# Editing a nanobody against a PTS EIIA type-1 domain

The binder covers a mixed hydrophobic and histidine-rich surface on a PTS EIIA type-1 domain-containing protein from Actinomycetes, formed by β-strands and the neighbouring loops and helices.

Target sequence: MTFTIYAPLSGTVEALSAVPDPVFSQEIIGPGFAIVPESEGAGATIDVADVGASTSDAGASADSLSIANAPISGTVHSLHPHAFAIKHRSGTGILVHLGIDTVNLKGEGFTVHASKGDAVKAGSPLITWDRSIARRAGLAVIVPVIALRPDVSMKLLVKPGTFVRAGVAIAECWEL

Starting nanobody: EVQLVESGGGLVQAGGSLRLSCVASGIDIEYYPMAWYRQPPGNERDWVATIFFGFTFYADSVKGRFTVSRDNAKNTLYLQMNSLEPEDTATYYCWDYDNKIWGQGTLVTVSS

Computed backbone of the complex, before any changes:
């Protein structure tokens, strides 16, 4: 069964190798990609500072907010402030992980809009994330999006380095 | 400091069942990939099962017989082993992928 993965948030698509965490970057669990988040501003220039800590005066401004949406239609299988997994009807799970080590923020900067067990469609909003909190803590804000299954293939529909808006089709996934 | 402690091993007859436990401390296993491996006598460690965010994966040799699960409130990983065969005889280890930490192991002996 082949299904489409939609961008859960706006940003620049990167290969998993860009993620500073070997569990993701070495594809130990399954294939995937990453998104470096960007504001929803019109035509904004990509700035690599978004992957690092910042002491900017923006604080909790709209430029620091992302809404992470369901990347596929299915059931919310796991949901935490910093991460969620949606189970496709095929049985394949897709994990969206907001930043790296962001579990250590203990929910600060995250607002959850759904519950475990909910049926969702691709594009359903799940978490609003203030990225400035993670940046001030020195945490990476890159977002791995991975299949929770080693025996699936995933193919990007865009090249790494491409900016995408939330909701566009960015990958296909199928069982081997 | 992260520490993993396995228990529940023992001697069991073929066709029997055992449940292994791995109690974790220093890490909240809910958020990290965790696995069971086993080392048969005189052999290398073989992967058995992995769990991450509620999704589970199994080696072909144990599919349908073994079930990995966890209790997040007790910070404990489980391996339910059913329809045991003599080939399942091994020391069983839990593994933390993120910290690259093994437990001390628990021995399972399956007699014919």
């Amino acid at each position: 069964m082949t299904f489409t993965i939609y961008a859960p948030l706006s940003g620049t698509v990167e290969a998993l190798s860009a993620v500073p965490d070997p569990v993701f970057s070495q594809e130990i669990i399954g294939p995937g990609f990453a998104i470096v988040p960007e504001s929803e501003g019109a035509g904004a220039t990509i700035d690599v500072a978004d992957v690092g800590a910042s002491t900017s005066d923006a604080g909790a401004s709209a430029d620091s907010l992302s809404i992470a949406n369901a990347p596929i239609s299915g059931t919310v299988h796991s949901l935490h402030p910093h991460a969620f997994a949606i189970k496709h009807r095929s049985g394949t799970g897709i994990l969206v992980h907001l930043g790296i080590d962001t579990v250590n923020l203990k929910g600060e900067g995250f607002t959850v809009h759904a519950s475990k067990g909910d049926a969702v469609k691709a594009g359903s909003p799940l978490i609003t994330w203030d990225r400035s909190i993670a940046r001030r803590a020195g945490l990476a804000v890159i977002v791995p999006v991975i299949a929770l299954r080693p025996d699936v293939s995933m193919k990007l529909l865009v090249k790494p380095g491409t900016f995408v808006r939330a909701g566009v089709a960015i990958a296909e996934c199928w069982e081997l | 400091e992260v520490q993993l402690v396995e228990s529940g091993g023992g001697l069991v007859q073929a066709g029997g069942s055992l449940r292994l436990s791995c109690v974790a401390s220093g890490i909240d296993i809910e958020y990290y990939p965790m696995a069971w491996y086993r080392q048969p006598p005189g052999n290398e460690r073989d992967w058995v099962a992995t769990i991450f965010f509620g999704f589970t994966f199994y080696a072909d040799s144990v599919k349908g017989r073994f079930t990995v699960s966890r209790d997040n409130a007790k910070n404990t990983l489980y391996l339910q082993m059913n329809s045991l065969e003599p080939e399942d005889t091994a020391t069983y280890y839990c593994w933390d992928y993120d910290n690259k930490i093994w437990g001390q192991g628990t021995l399972v002996t399956v007699s014919s």

Numbering is sequential along each chain, without antibody conventions. All structures and binding changes are computational predictions, with no laboratory measurement.

At the start, the nanobody's CDR1 lies against target His80, His82, Val103, Val23 and Ile29. CDR2 spreads across the strands and reaches Leu148 to Pro150, while CDR3 approaches Ile28 and Asp21. Every edit is to the binder, and each design is built on and compared with the reference, the best design so far.

## Design 1: Tyr31Phe and Phe53Gly

Set against the reference, Tyr31Phe with Phe53Gly is at a large disadvantage in predicted binding. No reliable pose emerges. In CDR1, Tyr31 loses only its hydroxyl, but in CDR2, glycine removes the ring resting on target Ser78, His80, Ala83, Leu95 and His97. That lost packing is the likelier cause.

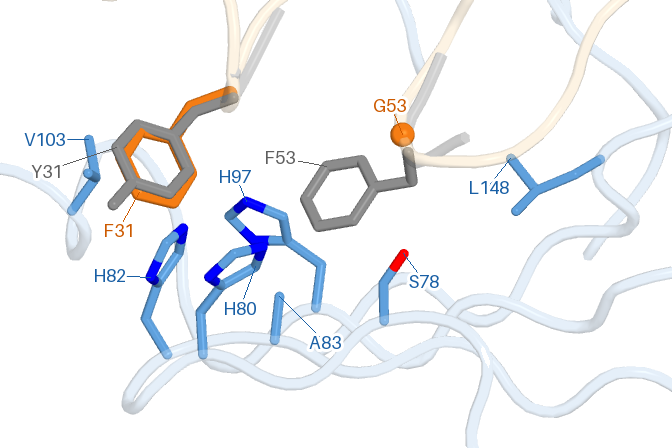
Phe53Gly and Tyr31Phe overlaid on the reference pose near Ser78, His80 and His82, with old side chains gray, new ones orange and target residues blue. Dashes in these pictures mark polar contacts in a single prediction; a bond that most other predictions lack is treated as absent in the text.

## Design 2: Pro33Asn, Thr50Lys and Phe55Leu

With Pro33Asn, Thr50Lys and Phe55Leu, the binder is expected to bind much less avidly, and its placement is uncertain. Asparagine brings polarity to target Val23 and Ile29, lysine puts charge where Thr50 grazes Ile29, and leucine shrinks the cover over His77, Lys87, Gly93 and Leu148. Any of these could hurt.

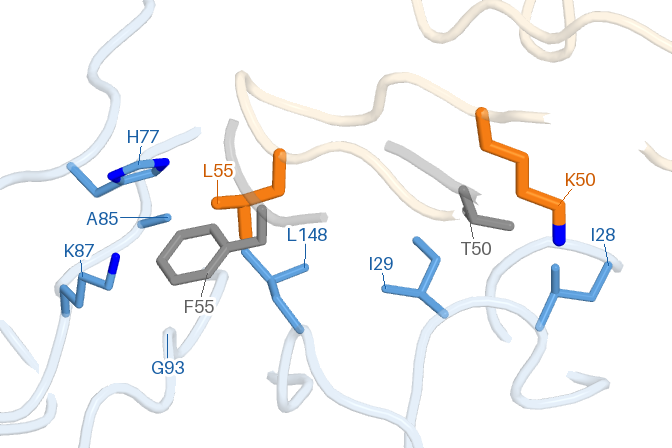
Phe55Leu and Thr50Lys with target Ile29, His77, Lys87 and Leu148.

## Design 3: Tyr31Glu, Gly54Leu and Phe57Leu

After Tyr31Glu, Gly54Leu and Phe57Leu, predicted affinity falls sharply, without a dependable pose. Glutamate replaces the ring against target His80, His82 and Val103, and Leu57 replaces the one against Ile29 and Leu148 to Pro150. Gly54 hydrogen-bonds to target His77 through its backbone, an arrangement a side chain might disturb.

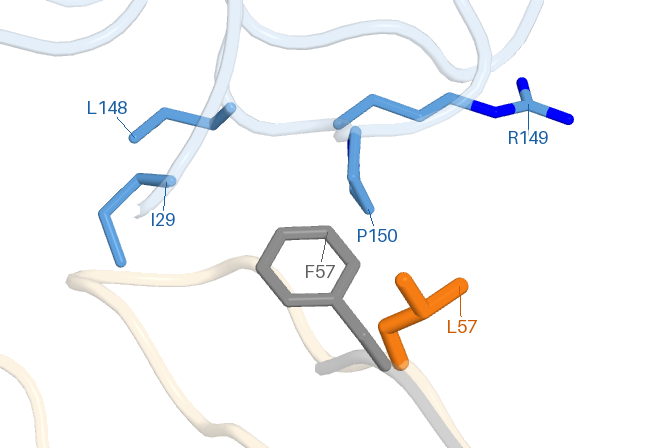
Phe57Leu overlaid on the reference pose near target Ile29, Leu148, Arg149 and Pro150.

## Design 4: Tyr31Gln and Gly54Asn

Between the Tyr31Gln, Gly54Asn design and the reference, computed binding strongly favors the reference. The variant cannot be placed confidently. Glutamine lacks tyrosine's flat face for the target histidines, and asparagine, though often able to stand in for glycine in turns, may crowd His77.

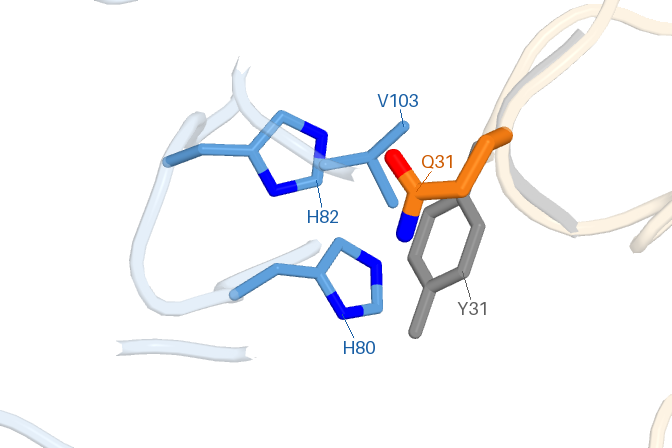
Tyr31Gln overlaid on the reference pose near target His80, His82 and Val103.

## Design 5: Tyr31His, Pro33Val and Phe57Glu

Carrying Tyr31His, Pro33Val and Phe57Glu, the binder is predicted to hold the target far more weakly. Its pose is unresolved. Histidine offers target His80 a smaller ring, valine gives up proline's backbone constraint, and glutamate brings charge near Ile29 and Leu148, albeit beside Arg149.

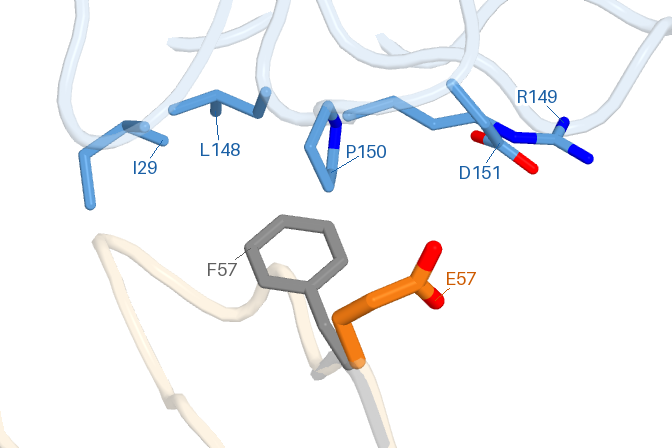
Phe57Glu overlaid on the reference pose near target Ile29, Leu148, Arg149 and Asp151.

## Design 6: Pro33Leu and Phe52Met

Following Pro33Leu and Phe52Met, modelled affinity drops steeply. Leu33 keeps no stable contact, and Met52 retains target Ile29 and Leu148 but loses Leu95. Binder Tyr31 leaves His82 and Val103, while its neighbour Tyr32 meets Val103 and hydrogen-bonds to Asn104. Binder Tyr97 moves from Ile28 to Val23. These shifts suggest that the binder reseats less snugly.

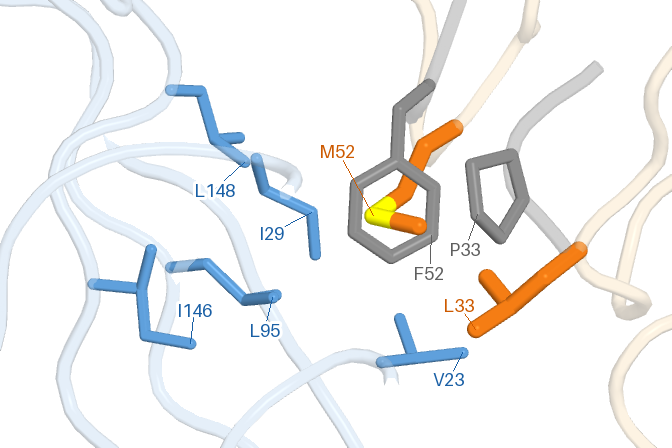
Phe52Met and Pro33Leu with target Val23, Ile29, Leu95 and Leu148.

## Design 7: Tyr31Asn and Tyr97Arg

Tyr31Asn with Tyr97Arg trails the reference by a wide margin in predicted binding. No trustworthy pose results. Asparagine is probably too short to span target His80, His82 and Val103, and arginine in CDR3 substitutes charge for a ring against hydrophobic Ile28.

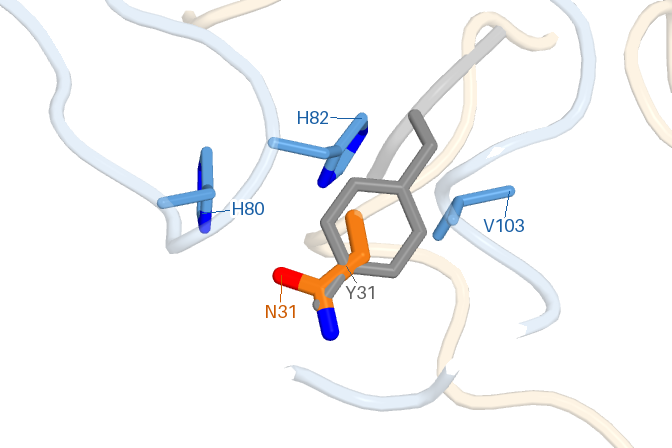
Tyr31Asn with target His80, His82 and Val103.

## Design 8: Pro33Phe, Phe53Tyr and Gly54Ala

With Pro33Phe, Phe53Tyr and Gly54Ala, binding is expected to be far weaker, and the docking is ambiguous. Each edit adds bulk at an existing contact: a phenyl ring at target Val23 and Ile29, a hydroxyl near Ala83 and Leu95, and a methyl beside His77. Crowding is plausible but unconfirmed.

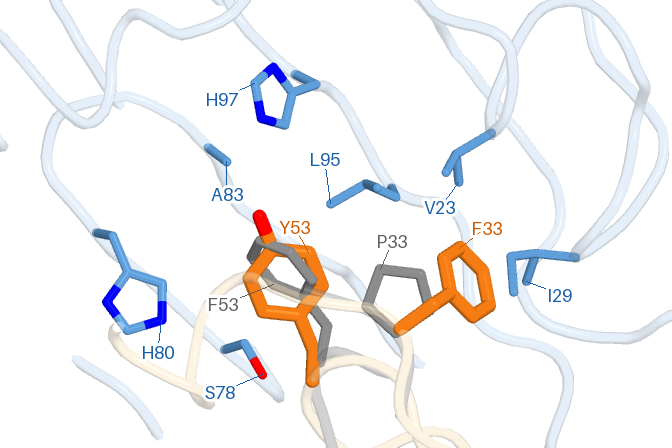
Phe53Tyr and Pro33Phe overlaid on the reference pose near target Val23, Ile29, His80 and Leu95.

## Design 9: Tyr31His, Pro33Ser and Phe57Ile

Given Tyr31His, Pro33Ser and Phe57Ile, predicted affinity decreases. His31 only brushes target His80, Ser33 makes no lasting contact, and Ile57 keeps just Ile29 and Pro150. Binder Glu30 leaves His80 and Tyr97 leaves Ile28. Phe52 gains target Val23 and Phe24, Tyr97 gains Val23, and binder Asp98 moves away from Asp21, but these apparently cannot offset the loosened CDR1.

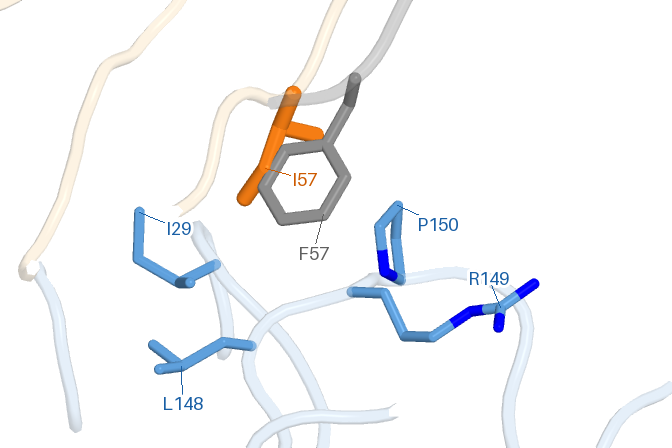
Phe57Ile with target Ile29, Leu148, Arg149 and Pro150.

## Design 10: Phe53Met and Asp98Lys

Compared with the reference, Phe53Met with Asp98Lys has the advantage in predicted binding and becomes the new reference. Flexible Met53 preserves the backbone hydrogen bond to target Ser78 and most of the packing, trading His97 for Phe84 and Ala85. In CDR3, Asp98 sat near the like-charged target Asp21, whereas Lys98 forms salt bridges with Asp21 and Asp101 and touches Val23. Turning repulsion into attraction probably helps, although neither edit is tested alone.

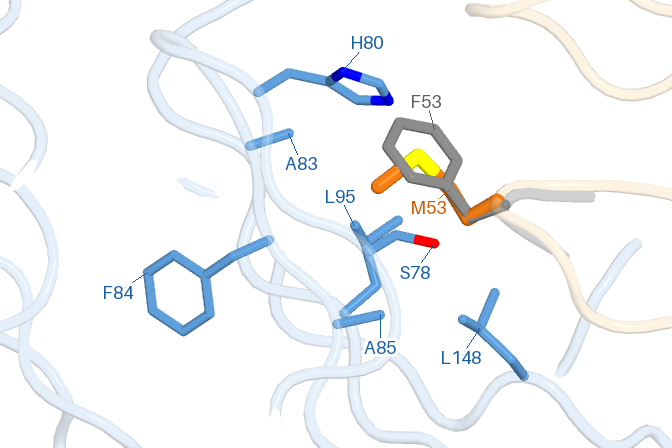
Phe53Met with target Ser78, His80, Phe84, Ala85 and Leu95.

## Design 11: Tyr31His, Pro33Met and Phe57Leu

Bearing Tyr31His, Pro33Met and Phe57Leu, the binder is modelled to bind far less tightly and finds no convincing pose. Leucine replaces the ring against target Leu148 to Pro150. As in design 9, the CDR1 residues facing the histidines and Ile29 change together, which may unsettle that loop.

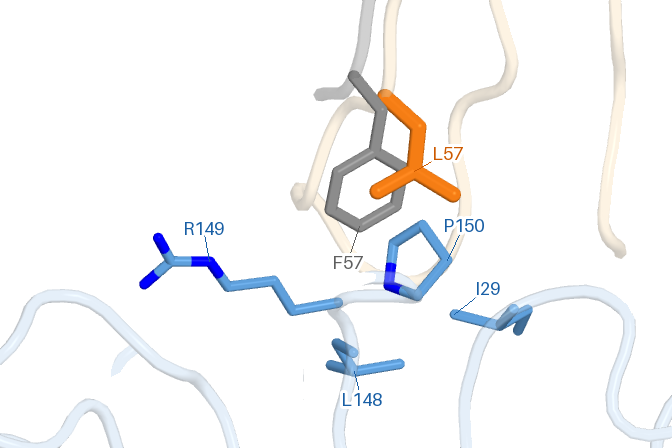
Phe57Leu with target Ile29, Leu148, Arg149 and Pro150.

## Design 12: Asp28Lys, Phe52Tyr and Tyr97Leu

After Asp28Lys, Phe52Tyr and Tyr97Leu, computed affinity increases, and all three edits are carried forward. Tyr52 keeps the ring against target Ile29, Leu95 and Leu148. Leu97 exchanges packing on Ile28 for glancing contact with Val23, Ile28 and Ile29, and binder Lys98 now also rests against Asp21. Binder position 28, in CDR1, has no persistent contact before or after. The contacts do not clearly explain the gain.

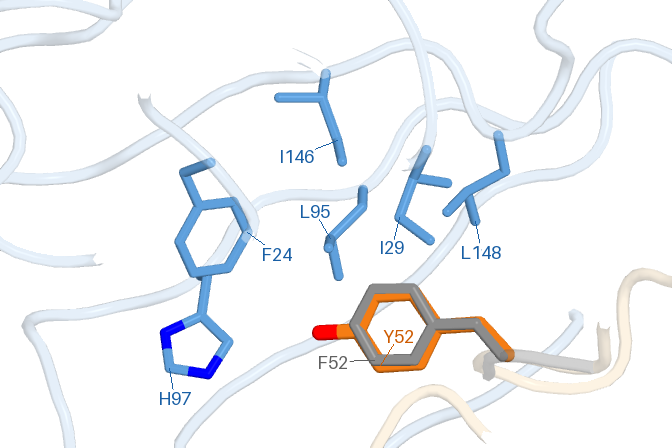
Phe52Tyr with target Phe24, Ile29, Leu95 and Leu148.

## Design 13: Glu30Leu, Thr50Pro and Tyr52Thr

Relative to the reference, Glu30Leu, Thr50Pro and Tyr52Thr put the variant far behind in predicted binding. Its orientation is undetermined. Leucine removes the carboxylate beside target His80, proline may distort the strand entering CDR2, and threonine is probably too small to cover Ile29, Leu95 and Leu148.

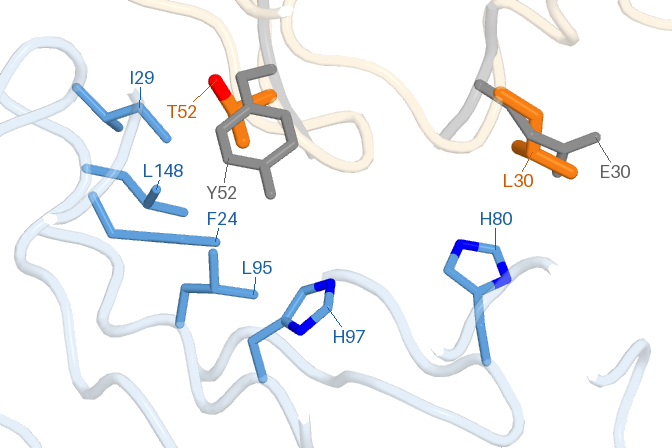
Tyr52Thr and Glu30Leu with target Ile29, His80, Leu95 and Leu148.

## Design 14: Phe57Thr and Asn99His

With Phe57Thr and Asn99His, the binder is expected to bind more avidly, and this design becomes the reference. Thr57 keeps target Arg149 and Pro150 but releases Ile29 and Leu148. Binder position 99, in CDR3, has no steady contact as either residue. The contacts leave the improvement unexplained, but they indicate that the ring at 57 is dispensable here.

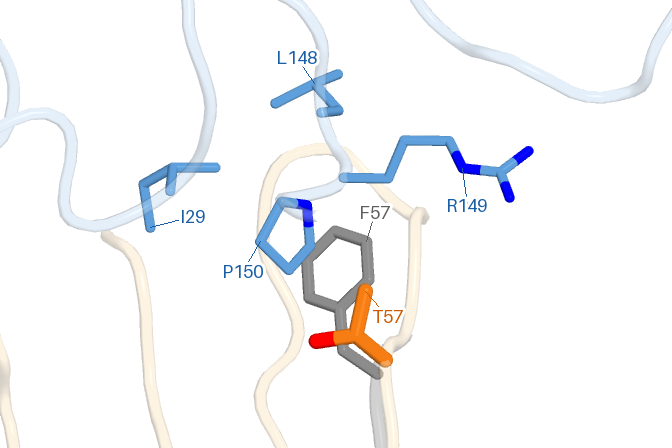
Phe57Thr with target Ile29, Leu148, Arg149 and Pro150.

## Design 15: Tyr52Arg and Gly54Leu

Following Tyr52Arg and Gly54Leu, predicted affinity declines greatly, and no credible pose remains. Arginine brings charge to the hydrophobic patch of target Ile29, Leu95 and Leu148, while leucine may obstruct the backbone's approach to His77.

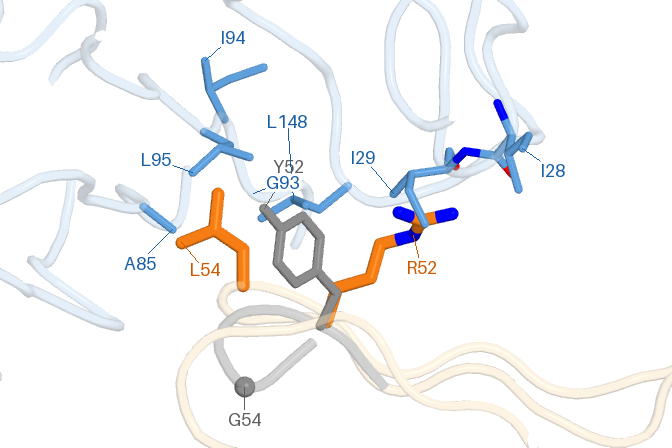
Tyr52Arg and Gly54Leu overlaid on the reference pose near target Ile29, Leu95 and Leu148.

## The final design

Design 14 is the best overall, with a confidently modelled interface and far better predicted binding than the start. It carries Asp28Lys, Phe52Tyr, Phe53Met, Phe57Thr, Tyr97Leu, Asp98Lys and Asn99His.

Final nanobody: EVQLVESGGGLVQAGGSLRLSCVASGIKIEYYPMAWYRQPPGNERDWVATIYMGFTTYADSVKGRFTVSRDNAKNTLYLQMNSLEPEDTATYYCWDLKHKIWGQGTLVTVSS

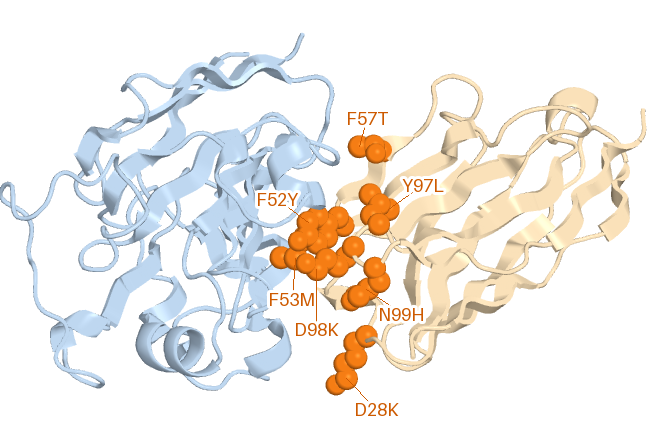
The final complex, with the target pale blue, the binder pale orange and side chains differing from the start as orange spheres.

## What this target wants from a binder

The predictions favor a CDR2 with an aromatic ring at 52 over target Ile29, Leu95 and Leu148, and a sizeable hydrophobic residue such as methionine at 53. Gly54 and Phe55 complete the cover, with the backbones of 53 and 54 hydrogen-bonding to target Ser78 and His77. A small polar threonine suffices at 57, beside Arg149 and Pro150.

In CDR1, they favor keeping Tyr31 against target His80, His82 and Val103 and Pro33 against Ile29, supported by binder Glu30 and Tyr32. In CDR3, they favor a positive charge at 98, facing target Asp21 and Asp101.

They argue against replacing Tyr31, Pro33 or Gly54, removing the ring at 52, or placing an acid near target Asp21. Because every design combines edits, these preferences remain inferences about individual positions.